# Designing a minibinder against a winged helix-turn-helix regulator

The target is a winged helix-turn-helix transcriptional regulator from Rhizobium leguminosarum.

Target sequence: MSRASSLADRLARLVQAGVLRKVPFNAGERFEYRFTEIGLDLYKPMLVMMAWGDRWLSDGKPTMRLRHKACGQDFSAIVVCSECKKPISSKDTDYILRYPFDL

Starting binder sequence: MSKRGKLARNYINNLQEYEDKAEESDNLSPEEKEKVKDIFFDFKLLLFVAAAESGDDDVIEGSASGFPDEKDREELLKLARQ

Here is the predicted structure of the unmutated complex.
């Protein structure tokens, strides 16, 4: 069983969130699900999850090789700072809190 | 094409492997394990939509096998076969 939610309920939530859209099929008797533009952008977090899994679950050896068409090289996703383009790690980040703590 | 579908199938199976590892973790409460399952289910479901768009029966079958619940597999295959 899908956990507390049915498959249909999960698909409806994804449609409501704008990730998928429901497309009538066979004169409205059936439906297909299609990605929206927002949904297609989820490709990026999936690439990061794949890089993580390849590193920690496959001993650094990818099970699927991906080619970057623009540069012609095999690649894996990295996360960089939007401002300086250097890699980010959890050790090198600070956060600014807008709410008082323990006050 | 079939390359996109194969990518989606492989992601689904990798996510299930990660979910299995999270289930075995001593560092997660039962509630946290359920949240991980819910989050990963939604990502696998999105990937299944991409796999179904391939129209490749082997990719679709392989993608559905990454869902451990038999009722979920049956419903997914029905959606893909329409």
């Amino acid at each position: 069983m899908s956990r507390a939610s049915s498959l249909a309920d999960r698909l409806a939530r994804l449609v409501q969130a704008g990730v998928l859209r429901k497309v009538p099929f066979n004169a409205g008797e059936r439906f297909e699900y299609r990605f929206t533009e927002i949904g297609l952008d989820l490709y990026k977090p999936m690439l990061v999850m794949m890089a993580w899994g390849d590193r920690w679950l496959s001993d650094g050896k990818p099970t699927m090789r991906l080619r970057h068409k623009a540069c012609g090289q095999d690649f894996s996703a990295i996360v960089v700072c939007s401002e300086c383009k250097k890699p980010i790690s959890s050790k090198d980040t600070d956060y600014i809190l807008r709410y008082p703590f323990d006050l | 094409m079939s390359k996109r579908g194969k990518l989606a199938r492989n992601y689904i199976n990798n996510l299930q492997e990660y979910e299995d590892k999270a289930e075995e973790s001593d560092n997660l409460s039962p509630e946290e394990k359920e949240k991980v399952k819910d989050i990963f289910f939604d990502f696998k479901l999105l990937l299944f939509v991409a796999a179904a768009e391939s129209g490749d029966d082997d990719v679709i079958e392989g993608s559905a096998s990454g869902f451990p619940d038999e009722k979920d597999r049956e419903e997914l295959l029905k959606l893909a076969r329409q």

All structures and binding outcomes here are computed predictions, not measurements.

## The binder's helices and loop

Is the predicted effect of mutating binder glutamate 53 to alanine positive, negative or null? Essentially null. The mutation removes a negative charge from helix 2, but neither version docks reliably, so there are no contacts to compare. The starting design remains the running best.

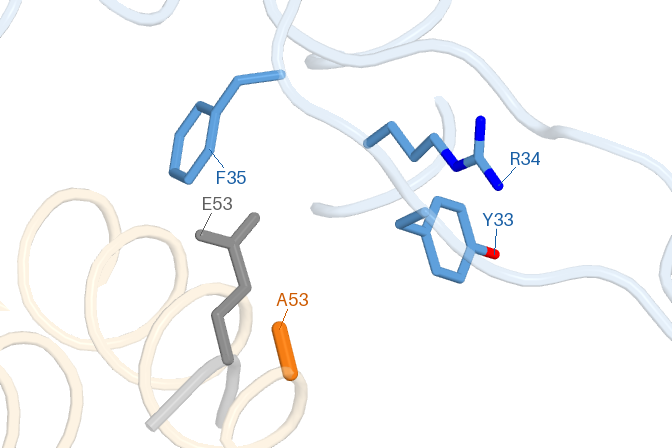
Glutamate 53 to alanine near target Tyr33, Arg34 and Phe35, with the old side chain gray, the new one orange and target residues blue. Dashes in these pictures mark polar contacts in a single prediction; the text counts only contacts that most of the models share.

Does aspartate 38 to glutamate make the binder bind better? No, predicted binding stays about the same. This helix 2 side chain gains a carbon and keeps its charge. The binder's placement remains uncertain, and the mutation is dropped.

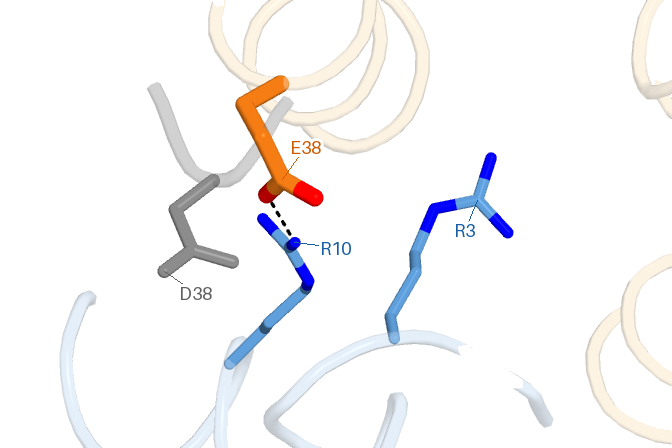
Aspartate 38 to glutamate, with target Arg3 and Arg10.

Does combining asparagine 10 to aspartate, tyrosine 18 to phenylalanine, phenylalanine 43 to histidine and leucine 45 to isoleucine make the binder less effective? Yes, it is predicted to be less effective, and all four are discarded. With mutations in both helices 1 and 2 and no trustworthy pose, the cause cannot be traced.

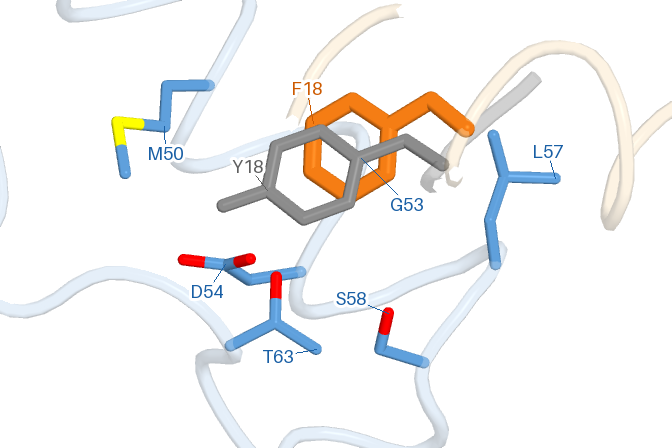
Tyrosine 18 to phenylalanine near target Met50, Gly53 and Asp54, with the old binder laid onto the new pose.

How does binding shift, if at all, with phenylalanine 41 to tyrosine and valine 49 to methionine? The prediction hardly shifts. An added hydroxyl and a longer hydrophobic side chain on helix 2 leave the docking unresolved, and neither is kept.

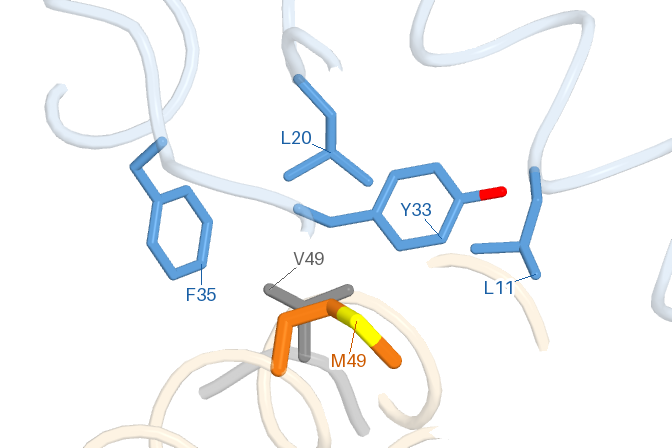
Valine 49 to methionine, with target Leu11, Leu20, Tyr33 and Phe35.

Is the computed effect of aspartate 69 to methionine positive, negative or null? Null. Trading a charge for a hydrophobic side chain in this binder loop still yields no dependable pose, so the starting design stands.

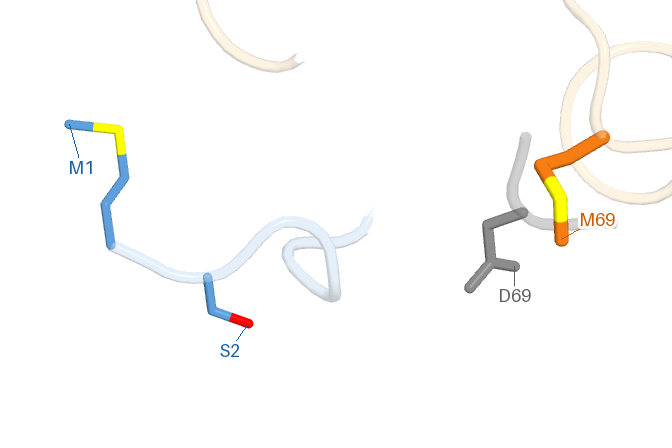
Aspartate 69 to methionine, with target Met1 and Ser2.

## Binder helices 1 and 4

Does glutamate 23 to aspartate help the binder bind? Yes, predicted binding goes up, and this variant becomes the running best. The binder now has a credible pose, yet its Asp23, in helix 1, makes no consistent contact with the target. The contacts do not explain the gain, which may be indirect.

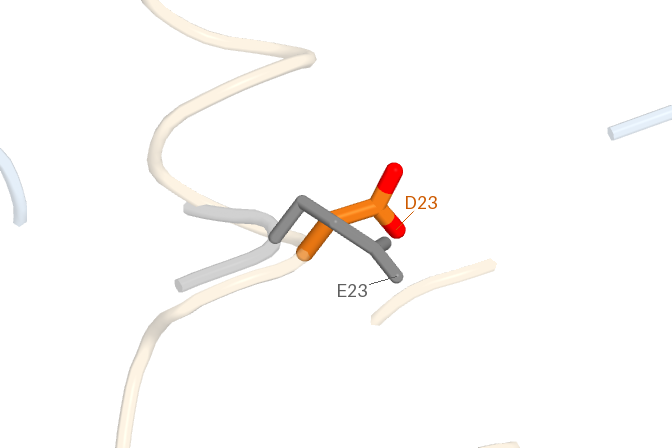
Glutamate 23 to aspartate, with the old binder laid onto the new pose and no target residue close enough to draw.

Does lysine 21 to arginine make the binder less effective? No, it is modelled as about equally effective. Both side chains lie against target Leu57 from helix 1, but arginine lacks lysine's hydrogen bond to target Ser58. Elsewhere, binder Ala22, Phe40 and Leu45 gain packing, while binder Leu15 loses touch with target Met50. These changes may offset each other, and the running best keeps lysine.

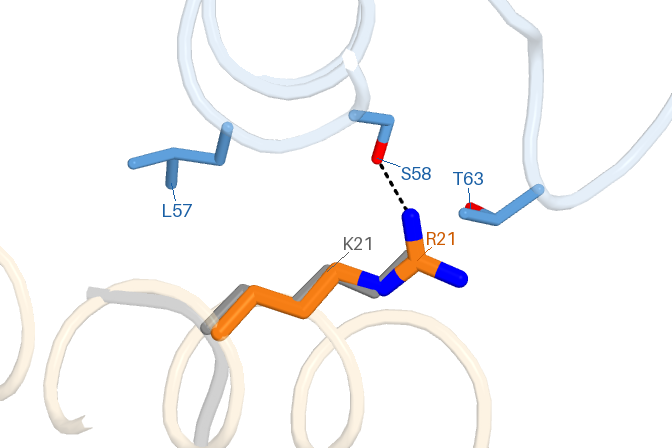
Lysine 21 to arginine, with target Leu57, Ser58 and Thr63.

How does binding shift with alanine 80 to asparagine? It shifts downward in the prediction, so alanine stays. Binder Ala80, in helix 4, has no lasting target contact, yet the variant no longer docks reliably. Asparagine suits helices less well than alanine, so the cost may lie in the binder's own fold.

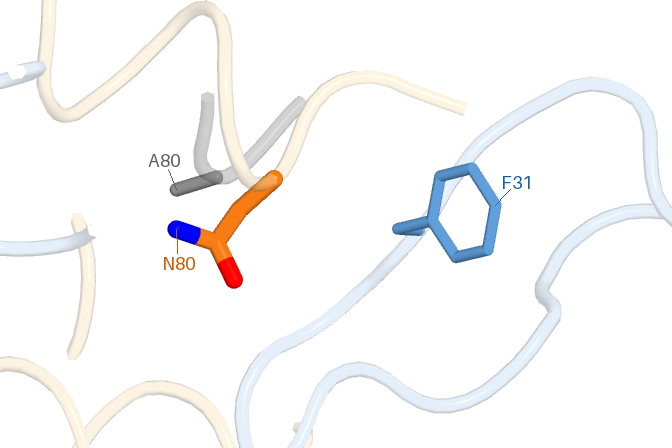
Alanine 80 to asparagine, with target Phe31.

Is the predicted effect of arginine 81 to glutamine positive, negative or null? Null, and it is not carried forward. Binder Arg81 in helix 4 has no steady partner, and glutamine only grazes target Arg30. Little seems to depend on this side chain.

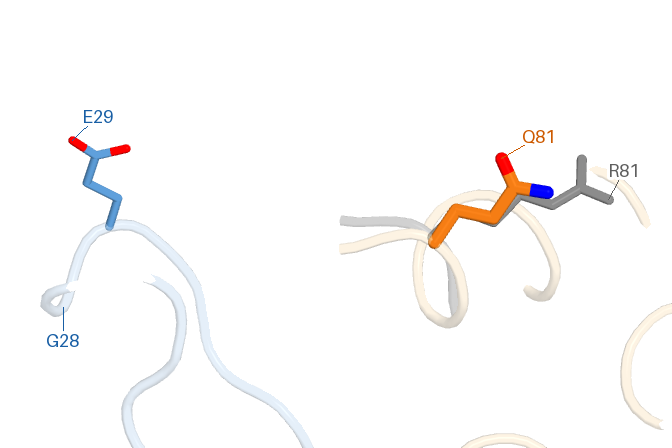
Arginine 81 to glutamine, with target Gly28 and Glu29.

## Around target Met49 and Gly53

Do tyrosine 18 to glycine and phenylalanine 40 to tyrosine together improve binding? No, predicted binding stays about level, and the running best is unchanged. Binder Tyr18 in helix 1 packs against target Met50, Gly53 and Asp54, and hydrogen-bonds to Asp54 and the Met50 backbone. Glycine gives all this up, while either ring at binder position 40 rests on target Met49.

The pose also moves. Binder Tyr11 loses contact with target Tyr43 and Met46, while binder Leu7 and Glu53 gain packing against target Met64 and Phe35, respectively.

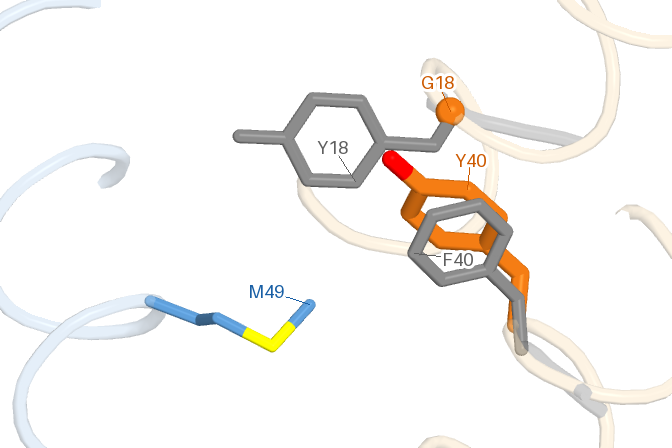
Tyrosine 18 to glycine and phenylalanine 40 to tyrosine, with target Met49 and the old binder laid onto the new pose.

Does phenylalanine 40 to tyrosine alone make the binder less effective? No, it is predicted to be more effective and becomes the running best. The helix 2 ring still packs against target Met49 and now hydrogen-bonds to the backbone of target Met49 and Gly53. The hydroxyl probably adds a polar anchor without sacrificing hydrophobic contact. The previous variant differs only by having glycine at binder position 18, which suggests that glycine cancels this benefit.

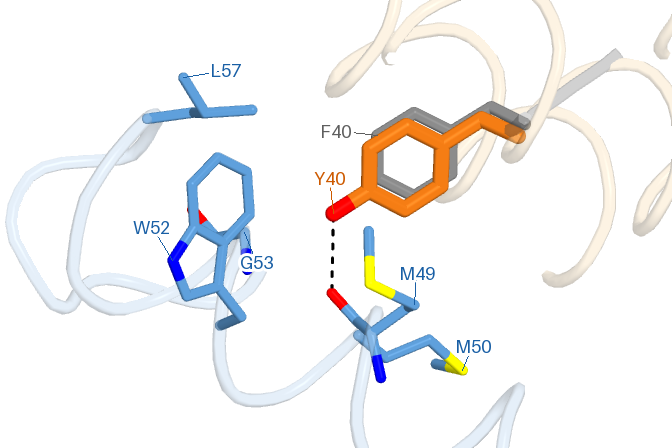
Phenylalanine 40 to tyrosine, with target Met49, Trp52 and Gly53.

## The target's strands and nearby helices

How does binding shift with valine 36 to leucine, phenylalanine 43 to leucine, phenylalanine 48 to isoleucine and glutamate 53 to lysine? Predicted binding falls sharply, and the variant is discarded. In the running best, binder Val36 meets target Trp52, binder Phe43 covers target Pro45, Met46 and Met49, and binder Phe48 brushes target Phe31. Binder Glu53 lies against target Arg34 and hydrogen-bonds to the backbone of target Phe35.

After these helix 2 mutations, no reliable pose remains. Losing the broad ring at binder position 43 or placing a positive charge near target Arg34 could contribute, but neither is tested alone.

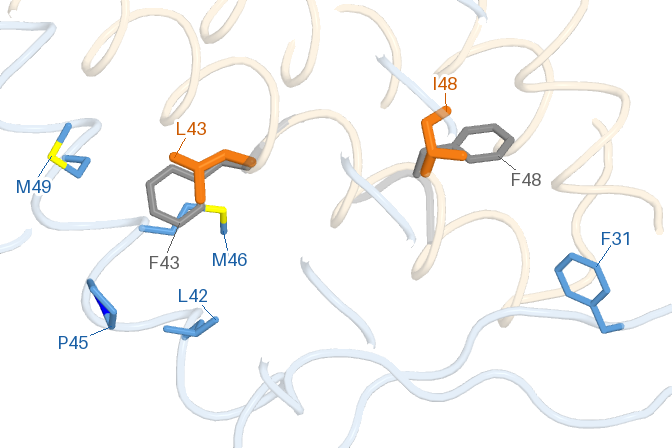
Phenylalanine 43 to leucine and phenylalanine 48 to isoleucine, with target Phe31, Pro45, Met46 and Met49.

Is the computed effect of glutamate 17 to arginine, tyrosine 40 to valine, glutamate 53 to lysine and leucine 76 to phenylalanine positive, negative or null? Negative, so none is kept. Binder Val40 loses the tyrosine's packing and hydrogen bonds. Binder Lys53 forms a salt bridge with target Glu32 but sits near the like charge of target Arg34. Binder Arg17 only skims target Thr63, where glutamate packs, and binder Phe76 keeps leucine's contact with target Leu7.

The pose shifts, breaking contacts with target Met49, Trp52 and Met64. Removing the Tyr40 anchor is a plausible cause, though the mutations cannot be separated.

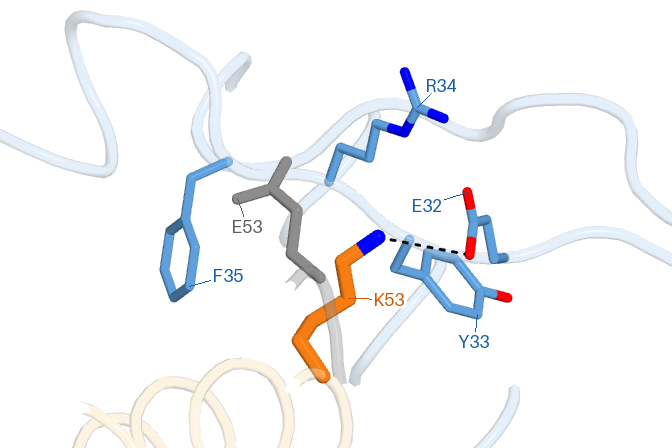
Glutamate 53 to lysine, with target Glu32, Arg34 and Phe35.

Does leucine 79 to arginine strengthen binding? No, predicted binding is about the same, and leucine stays. Arginine preserves helix 4's packing against target Phe31 and adds a salt bridge to target Glu32. Charged groups give up contact with water when they pair, which may explain why the bridge brings no clear gain.

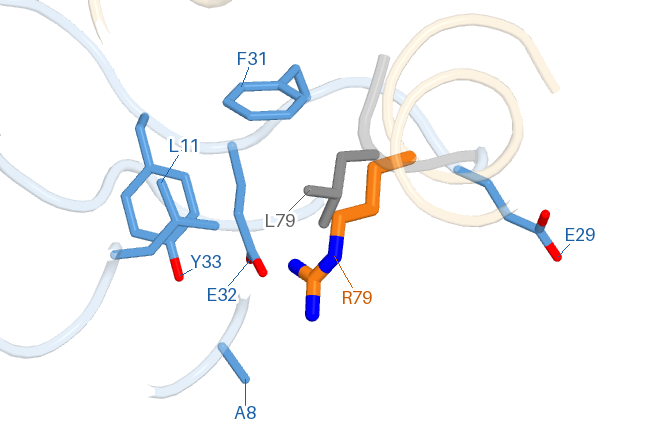
Leucine 79 to arginine, with target Phe31 and Glu32.

## Around target Tyr43, Asp54 and Leu57

Does combining asparagine 10 to glycine, tyrosine 18 to lysine, valine 36 to isoleucine and glutamate 53 to alanine make the binder less effective? No, it is predicted to be more effective, and all four enter the running best. Binder Lys18 gives up tyrosine's contacts with target Met50, but still packs against target Gly53 and Asp54 and forms a salt bridge with Asp54. Binder Glu17 also gains a hydrogen bond to target Ser58.

Binder position 10 still just brushes target Met64, and binder Ile36 keeps the contact with target Trp52. Binder Ala53 lets go of target Arg34 and Phe35, so those contacts appear dispensable. The new charge pair may help, but no single mutation can take the credit.

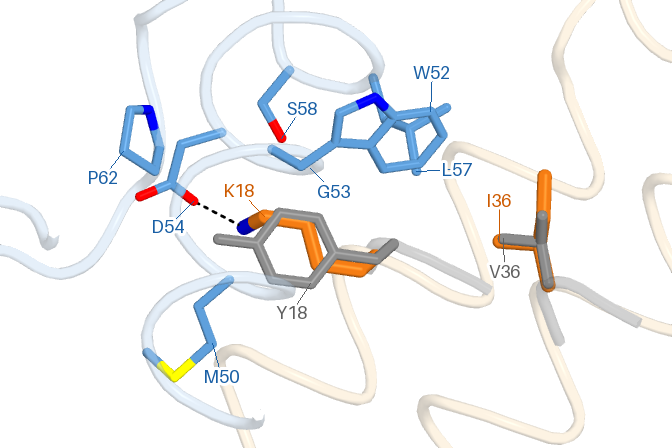
Tyrosine 18 to lysine and valine 36 to isoleucine, with target Trp52, Gly53 and Asp54.

How does binding shift with tyrosine 11 to phenylalanine? It is predicted to weaken, so tyrosine stays. The helix 1 ring still packs against target Tyr43, Met46, Met50 and Met64, but loses its hydrogen bond to Tyr43 and its contact with target Leu66. Binder Asn14 also leaves Met64, and binder Glu17 loses hydrogen bonds to target Ser58 and Thr63. The hydroxyl probably helps hold this stretch of helix in position.

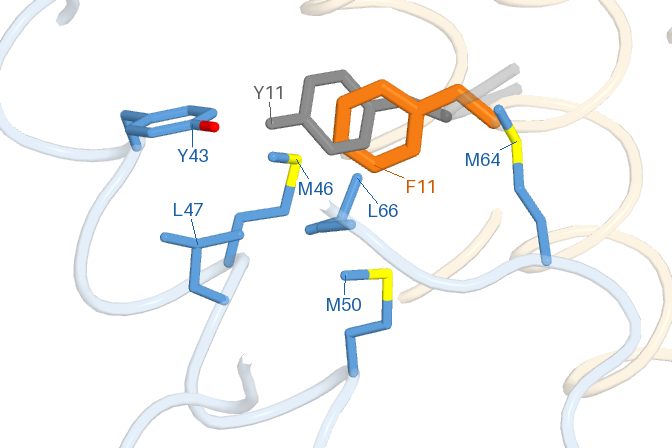
Tyrosine 11 to phenylalanine, with target Tyr43, Met46, Met50, Met64 and Leu66.

Is the predicted effect of lysine 21 to arginine together with leucine 47 to alanine positive, negative or null? Positive, and both are kept. Binder position 21 stays against target Leu57, while alanine at position 47 in helix 2 gives up leucine's contact with target Met46. Binder Leu15 moves from target Met50 to Met46. Binder Asn14 trades packing against target Met64 for hydrogen bonds to target Asp54 and Thr63, and binder Glu17 loses its bond to Thr63.

The smaller alanine may leave room for helix 1 to settle. Arginine alone makes little difference in the earlier variant, but the surrounding sequence differs there, so the credit remains with the pair.

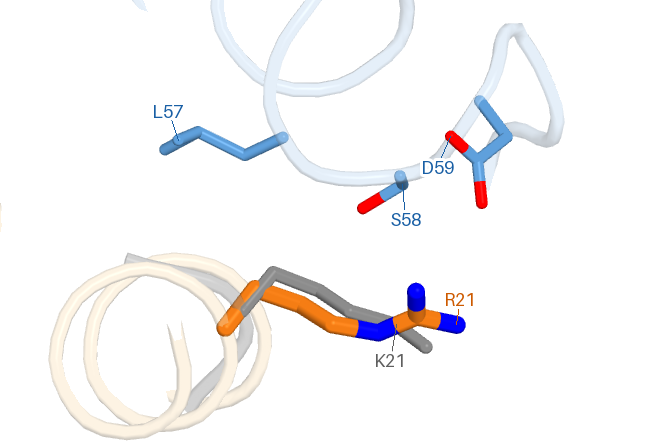
Lysine 21 to arginine, with target Leu57, Ser58 and Asp59.

## What this target wants

That last variant is the overall best, with a confidently modelled interface and far better predicted binding than the start. Its new residues are Gly10, Lys18, Arg21, Asp23, Ile36, Tyr40, Ala47 and Ala53.

Final binder sequence: MSKRGKLARGYINNLQEKEDRADESDNLSPEEKEKIKDIYFDFKLLAFVAAAASGDDDVIEGSASGFPDEKDREELLKLARQ

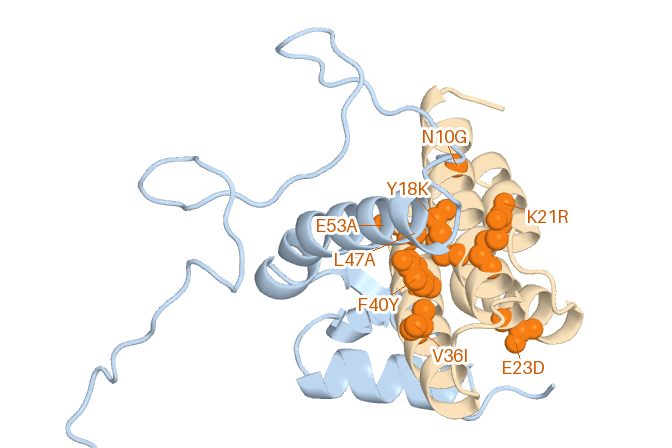
The whole final complex, with the target pale blue, the binder pale orange and side chains that differ from the start as orange spheres.

The predictions favor tyrosine at binder positions 11 and 40, each outperforming phenylalanine in a direct comparison. Both combine packing on the target's methionine-rich helix with hydrogen bonding, Tyr11 to target Tyr43 and Tyr40 to the backbone of target Met49 and Gly53.

The final model also favors a hydrophobic face on helix 2, though these positions are not tested singly. Binder Ile39 and Phe43 cover target Met49, and binder Phe41 and Leu45 meet target Leu7, as does Leu76 from helix 4. Binder Leu46, Val49 and Ala50 reach the strand surface formed by target Leu20, Tyr33 and Phe35.

Complementary charges and polar groups complete the modelled interface. Binder Asp38 and Asp42 pair with target Arg10, and binder Asp72 with target Arg3. Binder Lys18 pairs with target Asp54, to which binder Asn14 also hydrogen-bonds.

The predictions argue against removing either tyrosine hydroxyl, or placing glycine at binder position 18 or asparagine at 80. They support keeping Asp23, although it has no steady target contact. Lysine at 53, leucine or histidine at 43, and valine at 40 deserve caution, since each appears only in combinations predicted to bind worse.